The target is a co-chaperone DjlA N-terminal domain-containing protein from Bacillota.

Target sequence: MFLNMLNERESKDFLELALIAMNINGIIKESEKAVFQTYKMETGLQDYELVGKDYNQLVTVFQASTKKVKKAIIIELAGVLDADEEVDENERKWIEKLGIDWGFRNTEIRKMVRWVEDFNDLLKEGYEYINNR

Starting binder sequence: NKELEKAQALFFIARQLAKQVAKGYNDEELIRKLLRYARDLEKNATDEETRKQARSAIRAFRWLLRYVGSGSSARFEF

Predicted structure:
């Protein structure tokens, strides 16, 4: 939803950062791969070849981005981590660290993650309305 | 802008549906109906922002149709 706020360079670096997030536990789930494909569709980067950039490099590059862009990234990354029914503690700690590294308060990050979880539940309900009678 | 909000909601439905398709859900007819809705939104859009958002939804639903058509044994690379 919010990836249209990112410029082309930010969008490419976001895909690199999302790859790191999905690899936190060493296995990328099929639901996470599906969400990642929708990131490519939203940004128009279907042909972008991932480089495998380093976490610290990406965090540093995004320091120059606006607070608005950083919030959009946190929200979108929480969305991919919430792609299945389980958000484990390692994934939660990872996104909290990212937000802290960008200067957000932990309570602020937790509210954004909770909002993502609630919004995804509402979108599931919307799908059920369309599919059901 | 109600048109933009509809296009945004439709794209989030595509994302939610992608998660379910990855878990084995494969209602091709529903995906085709949603693709038709996305194309209607693009056709009737009165501003470029709405049109761009509708195109994003169209890309996502077309991708979903190809994914379900190739079967669950097909693996996608990043």
């Amino acid at each position: 939803m919010f990836l249209n706020m990112l410029n082309e360079r930010e969008s490419k670096d976001f895909l690199e950062l999302a790859l790191i997030a999905m690899n936190i536990n060493g296995i990328i789930k099929e639901s996470e791969k599906a969400v990642f494909q929708t990131y490519k569709m939203e940004t128009g980067l279907q042909d972008y070849e991932l480089v495998g950039k380093d976490y610290n490099q990406l965090v540093t590059v995004f320091q120059a981005s606006t607070k608005k862009v950083k919030k959009a990234i946190i929200i979108e990354l929480a969305g991919v981590l919430d792609a299945d029914e389980e958000v484990d503690e390692n994934e939660r700690k990872w996104i909290e660290k990212l937000g802290i590294d960008w200067g957000f308060r932990n309570t602020e990050i937790r509210k954004m993650v909770r909002w993502v979880e609630d919004f995804n539940d509402l979108l599931k309900e919307g799908y059920e309305y369309i599919n059901n009678r | 802008n109600k048109e933009l909000e509809k296009a945004q909601a439709l794209f989030f439905i595509a994302r939610q549906l992608a998660k379910q398709v990855a878990k084995g859900y494969n209602d091709e007819e529903l995906i085709r109906k949603l693709l038709r809705y996305a194309r209607d939104l693009e056709k009737n859009a009165t501003d470029e922002e709405t049109r761009k958002q509708a195109r994003s939804a169209i890309r996502a639903f077309r991708w979903l149709l190809r994914y379900v058509g190739s079967g669950s044994s097909a693996r996608f690379e990043f």

All structures and outcomes here come from comparing computed predictions, and none has been measured.

## Mutant 1: F11Y/S56D

Once F11Y/S56D is in the binder, predicted affinity is about the same. In helix 1, Y11 keeps the phenylalanine's contacts with target T38 and E42 and adds a hydrogen bond to the T38 backbone. In helix 3, D56 only grazes target E42, against which the serine rested, perhaps because the two acids repel. Neither change is kept.

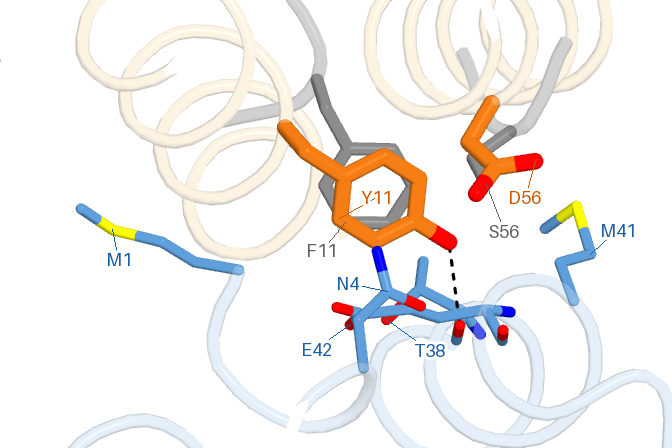
F11Y/S56D near target M1, N4, T38, M41 and E42, with old side chains gray, new ones orange and target residues blue. Here and below, any dashes link polar atoms that lie close in one sampled model; a bond that most other predictions lack is treated as absent in the text.

## Mutant 2: F12Y

The computed consequence of F12Y for complex formation is negligible. Either ring at this helix 1 position lies against target M1, F119 and L123, and the new hydroxyl bonds to target N120. That bond may only repay the cost of removing water from the hydroxyl. The starting design stays.

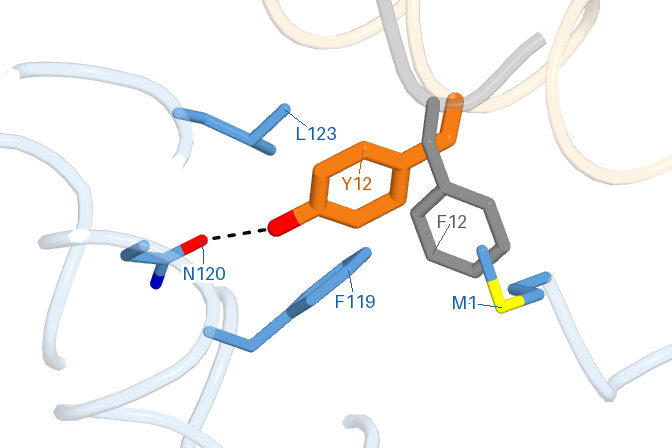
F12Y beside target M1, F119, N120 and L123.

## Mutant 3: F12Y/A60W

F12Y/A60W in the binder weakens predicted binding and is dropped. The mutant cannot be placed reliably on the target, so its contacts are unknown. Since F12Y alone is tolerated, A60W is the likely cause: the helix 3 alanine sits against target M41, where an indole may not fit.

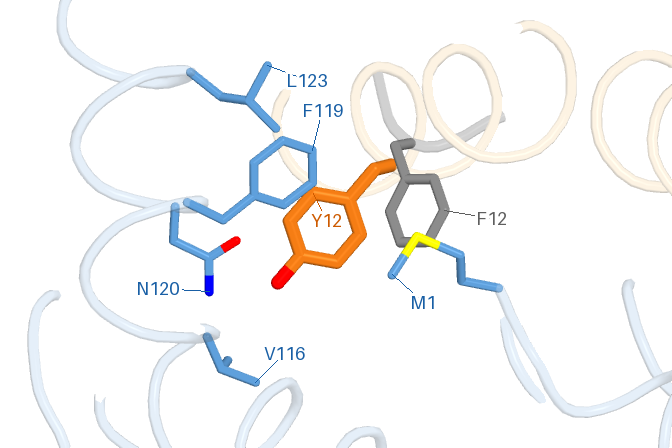
F12Y with target M1, V116, F119, N120 and L123.

## Mutant 4: F11M

If F11M is made, binding is expected to be far better. The ring touched target T38 and E42, whereas methionine retains only E42. Elsewhere, binder Q8 gains a hydrogen bond to target N4, and binder K19 gains one to the backbone of target G79. A slimmer, flexible side chain may let helix 1 settle, although the contacts do not fully explain so large a gain. This becomes the best design so far.

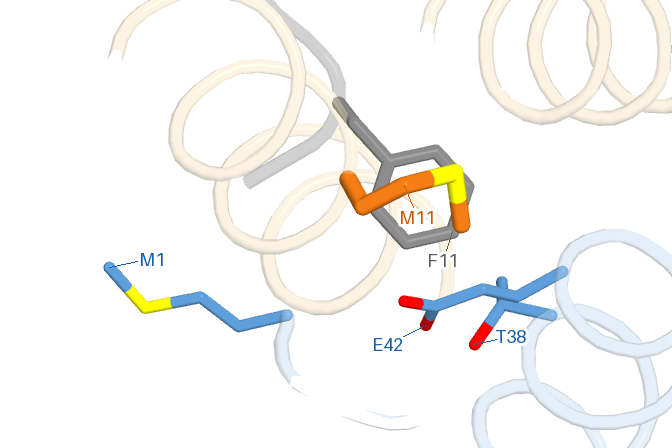
F11M beside target M1, T38 and E42.

## Mutant 5: F12W/L30E

Relative to the best design so far, F12W/L30E is predicted to bind better. Binder W12 retains target M1 and F119, extends to I75, G79 and V116, and hydrogen-bonds to N120. An indole suits such a site, offering a broad nonpolar face and one donor. Binder position 30, in helix 2, makes no lasting target contact before or after, but neither change is tested alone. Both are carried forward.

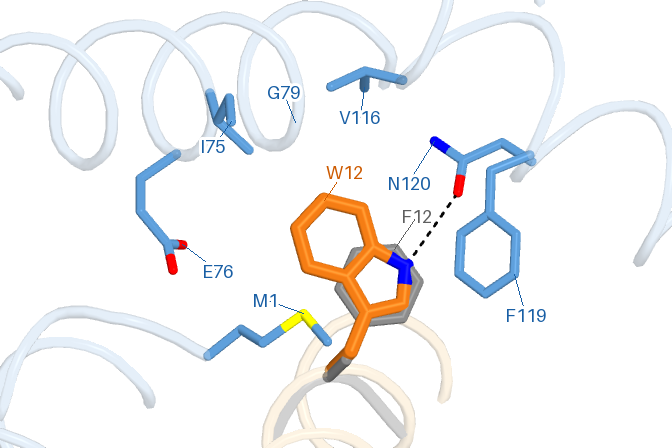
F12W among target M1, I75, G79, V116, F119 and N120.

## Mutant 6: R15N/F78D

With R15N/F78D in place, modelled affinity is far lower. R15, in helix 1, lay along target V35 and Y39 and formed salt bridges with E42 and E76; the short, neutral asparagine keeps only the hydrogen bond to T38. At the binder's C terminus, aspartate all but abandons the largely hydrophobic patch of target L19, M22, I28, K33, F36 and L50. Either loss could matter, and the pair is discarded.

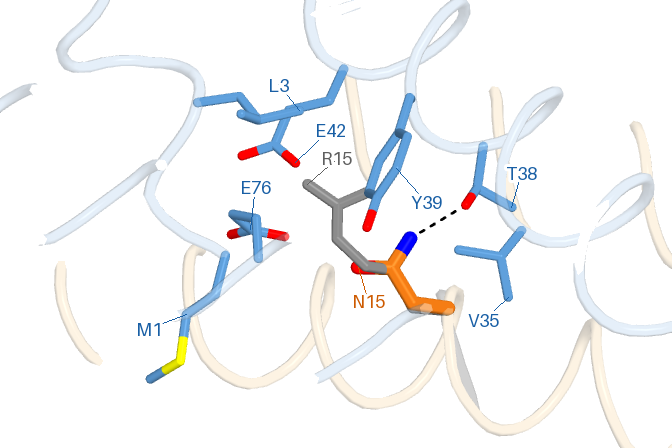
R15N among target V35, T38, Y39, E42 and E76.

## Mutant 7: W12I/R59W

For W12I/R59W, the predicted effect on complex formation is a large loss. Binder I12 reaches only target M1, giving up the rest of the tryptophan's site and the N120 bond. In helix 3, W59 touches target M41, G44 and Q46 but lacks the arginine's hydrogen bonds to the M41 and E42 backbone. The added surface apparently cannot compensate, and neither change is kept.

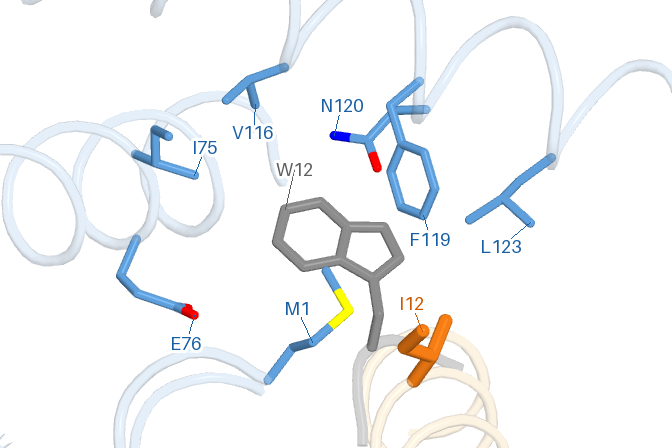
W12I among target M1, I75, V116, F119 and N120.

## Mutant 8: S56Y

S56Y in the binder greatly weakens modelled binding. The serine hydrogen-bonded to target N4 and the backbone of E42, while tyrosine still touches E42 but makes neither bond. Its hydroxyl probably sits too far from the helix to substitute, and its ring may crowd the site. S56 is retained.

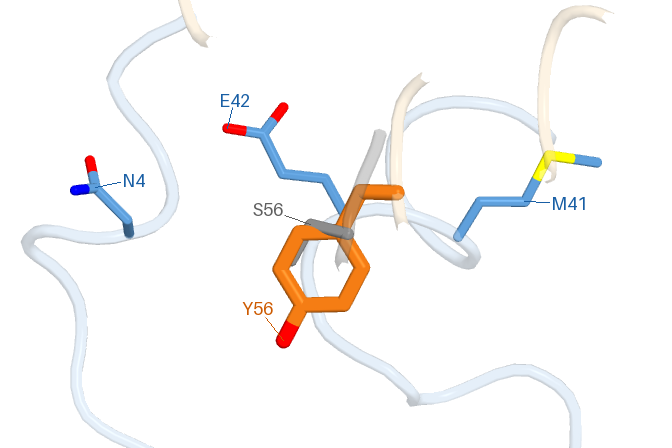
S56Y beside target N4, M41 and E42.

## Mutant 9: S56Y/F78Y

If S56Y/F78Y is introduced, binding is expected to be far poorer. Binder position 56 again loses its hydrogen bonds, while Y78 holds target L19, I28, K33 and F36 but releases M22 and L50. S56Y alone already produces a large drop, so little can be concluded about F78Y beyond its failure to rescue it. Both are set aside.

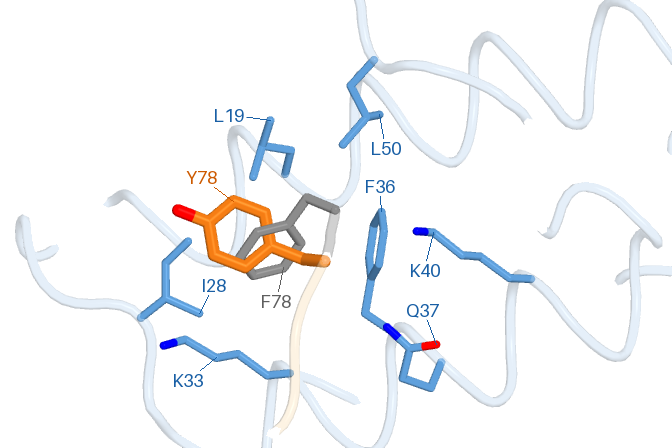
F78Y among target L19, I28, K33, F36 and L50.

## Mutant 10: R15Y/K23R

Compared with the best design so far, R15Y/K23R is predicted to bind about equally. Binder Y15 replaces the salt bridges to target E42 and E76 with hydrogen bonds and lies against M1, V35, T38 and Y39. Further along helix 1, R23 keeps the lysine's bond to the target A83 backbone and adds a salt bridge with D84. Reach and hydrogen bonding may thus stand in for charge at position 15, unless R23 masks a cost. The pair is not adopted.

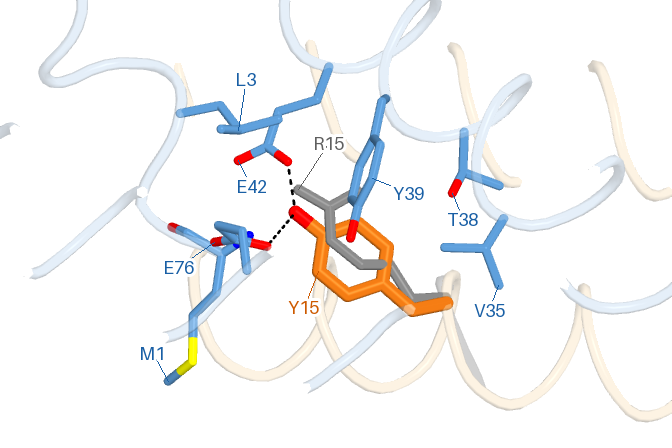
R15Y among target M1, V35, T38, Y39, E42 and E76.

## Mutant 11: E77R

Once E77R is in the sequence, computed affinity is essentially unchanged. This residue of the binder's tail bonds to target Q37 and K40 through its backbone in both versions, which plausibly explains why reversing the side chain's charge matters so little. E77 stays.

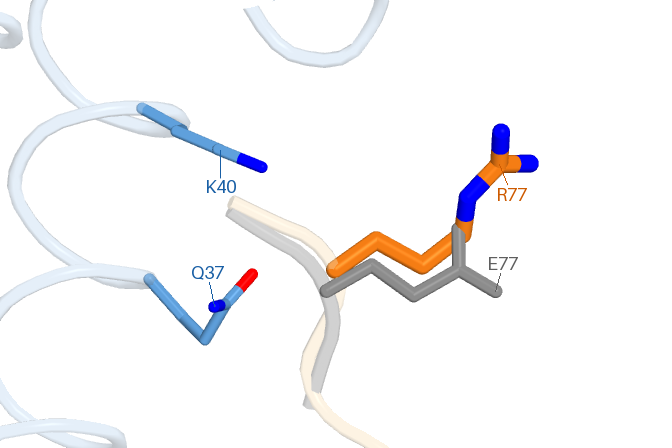
E77R beside target Q37 and K40.

## Mutant 12: M11R/K52Q

The modelled consequence of M11R/K52Q is a large loss in complex formation. Binder R11 gains a salt bridge with target E42 and a hydrogen bond to N4 but loses the methionine's contacts with M1 and T38. In helix 3, Q52 scarcely reaches target N4, which the lysine touched. Binder R15 also loses its hold on target V35 and T38, suggesting that a second arginine nearby disturbs it. Neither change is kept.

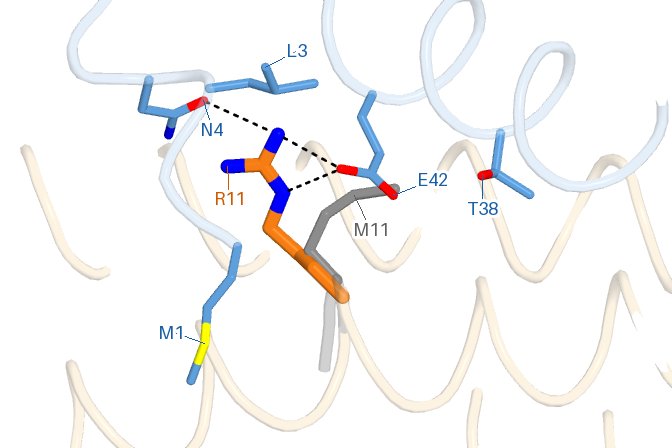
M11R beside target M1, N4, T38 and E42.

## Mutant 13: W12S/K19L

W12S/K19L in the binder is predicted to weaken binding. Serine touches only target F119, leaving most of the tryptophan's site unfilled. Binder L19, also in helix 1, preserves the lysine's contacts with target S31, V35 and A83, but its side chain cannot bond to the G79 backbone. Both losses may contribute, and the mutant is dropped.

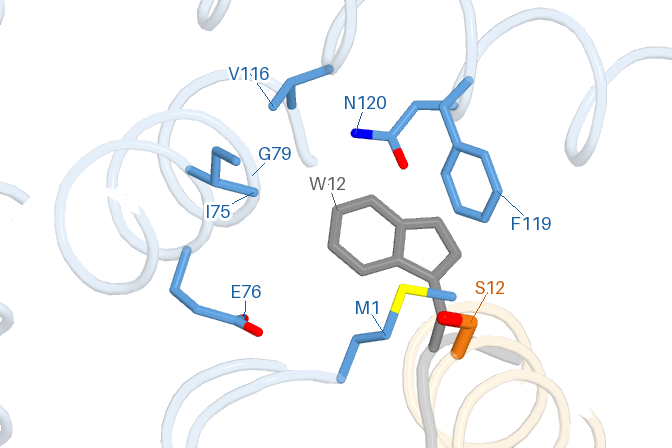
W12S among target M1, I75, G79, V116, F119 and N120.

## Mutant 14: R59D/E77I

If R59D/E77I is made, binding is expected to be comparable. Binder D59 stays against target M41 without the arginine's bonds to the target backbone, and binder I77 preserves its main-chain bonds to target Q37 and K40. The R59 bonds thus appear dispensable, which hints that the loss with W12I/R59W came from position 12 or from the bulk of W59. The best design so far is unchanged.

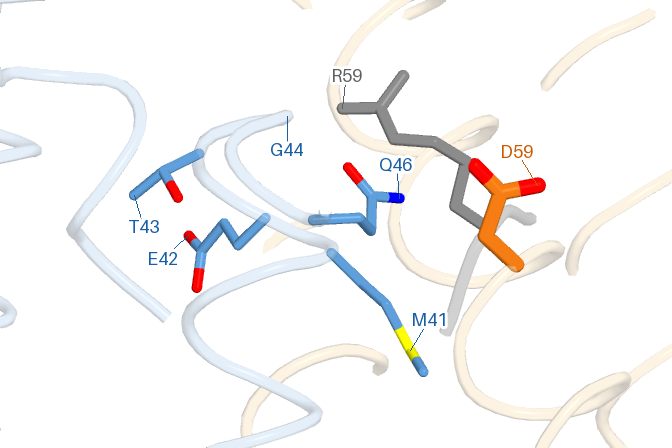
R59D beside target M41, E42, G44 and Q46.

## Mutant 15: W63F/F78V

Relative to the best design so far, W63F/F78V is modelled as binding better. In helix 3, F63 keeps target Q37 and M41 but leaves A34, while binder V78 retains only K33 and F36 of its target patch. Elsewhere, binder Q8 bonds to target N4 and binder W12 reaches target E76. Both new side chains touch less of the target, so local contacts do not explain the gain, though smaller residues may let the binder seat better. Both are carried forward.

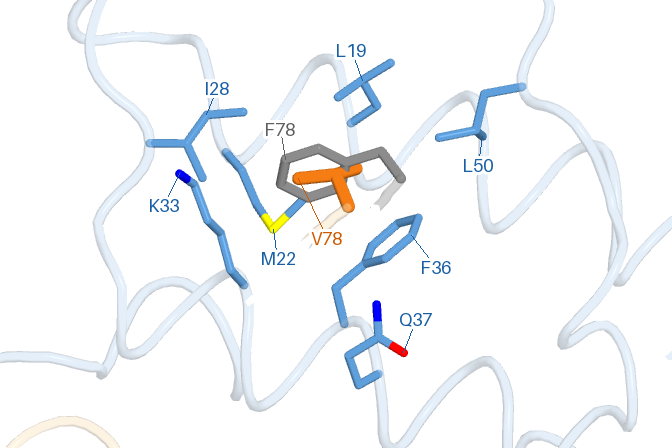
F78V among target L19, M22, I28, K33, F36 and L50.

## Mutant 16: A18T

With A18T in the sequence, predicted affinity is far lower. The helix 1 alanine fitted against target A34 and V35, whereas threonine meets A34 and T38. Binder W12 also loses target I75 and E76, suggesting that the branched side chain is too large here and displaces the helix. A18 is retained.

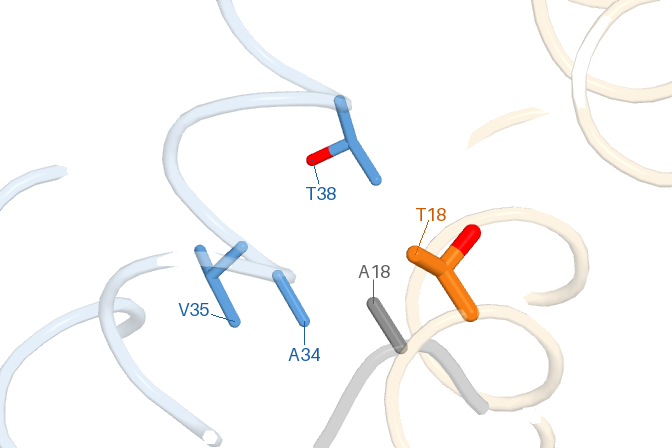
A18T beside target A34, V35 and T38.

## Mutant 17: R15Q/Q53K

For R15Q/Q53K, the computed effect on complex formation is a large loss. Binder Q15 touches only target V35, giving up T38, Y39 and the salt bridges to E42 and E76. In helix 3, K53 trades the glutamine's hydrogen bond to target E42 for a salt bridge and bonds to the M1 backbone. These apparently do not replace the arginine's network, and the pair is discarded.

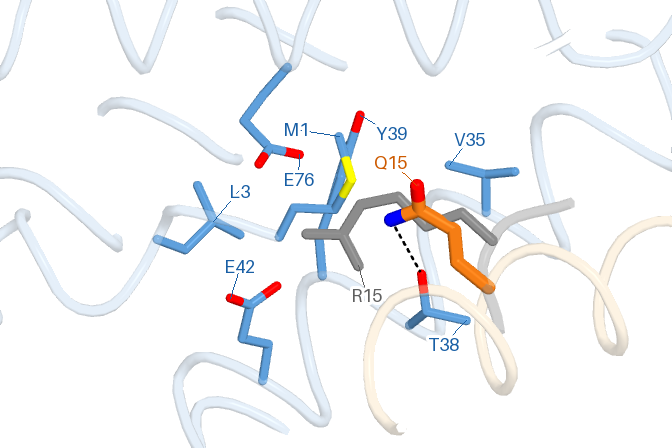
R15Q among target V35, T38, Y39, E42 and E76.

## Mutant 18: Q53K/R75K

Q53K/R75K in the binder sharply weakens predicted binding. K53 again bonds to the target M1 backbone, but here it loses E42 altogether. In the tail, K75 rests against target E30, which the arginine only brushed. Binder Q8 loses its bond to target N4 and binder W12 loses target I75, as with R15Q/Q53K. This casts suspicion on the shared Q53K, although it is never tested alone. Neither change is kept.

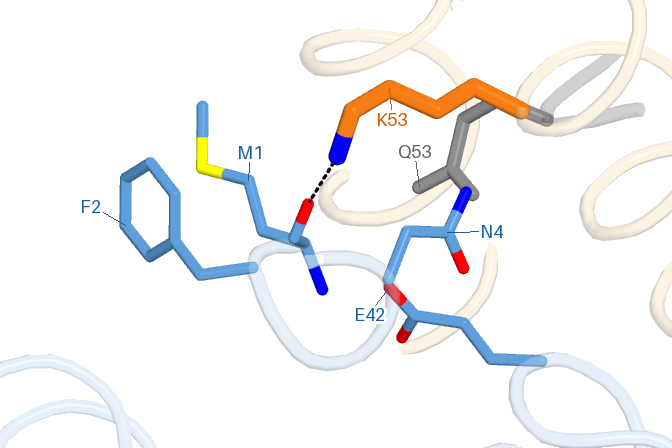
Q53K beside target M1, F2, N4 and E42.

## The resulting design

The best design overall carries F11M/F12W/L30E/W63F/F78V. It is predicted to bind far better than the starting design, and its interface is modelled with confidence.

Final binder sequence: NKELEKAQALMWIARQLAKQVAKGYNDEEEIRKLLRYARDLEKNATDEETRKQARSAIRAFRFLLRYVGSGSSARFEV

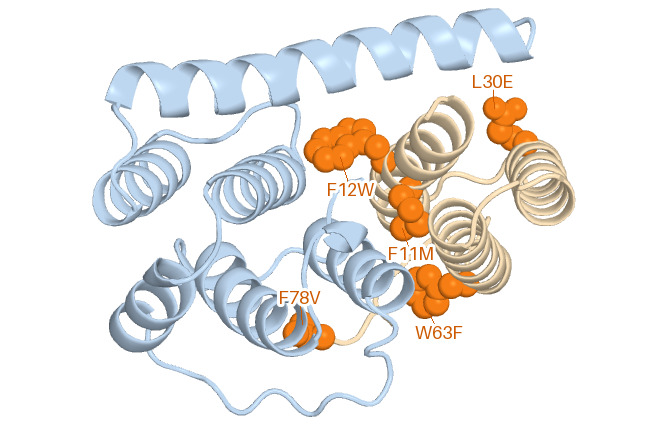
The final complex, with the target pale blue, the binder pale orange and side chains that differ from the start as orange spheres.

## What the target favors

The predictions favor an interface carried mainly by binder helix 1. They prefer flexible methionine to phenylalanine at position 11, and a small alanine at 18 against target A34 and V35. Position 12 appears best served by tryptophan, which fills the site around target I75, V116 and F119 and bonds to N120. Position 15 calls for a long donor reaching target E42 and E76, either arginine or possibly tyrosine, while binder K19 and K23 bond to the target backbone at G79, D82 and A83.

In helix 3, the predictions favor small residues at 56 and 60, against target E42 and M41, and probably glutamine at 53. Binder F63 and V78 are favored as a pair, and positions 59 and 77 tolerate charge reversal. The predictions argue against added bulk at 18, 56 and 60 and, less certainly because the changes are paired, against smaller nonaromatic residues at 12, short amides at 15, arginine at 11 and lysine at 53.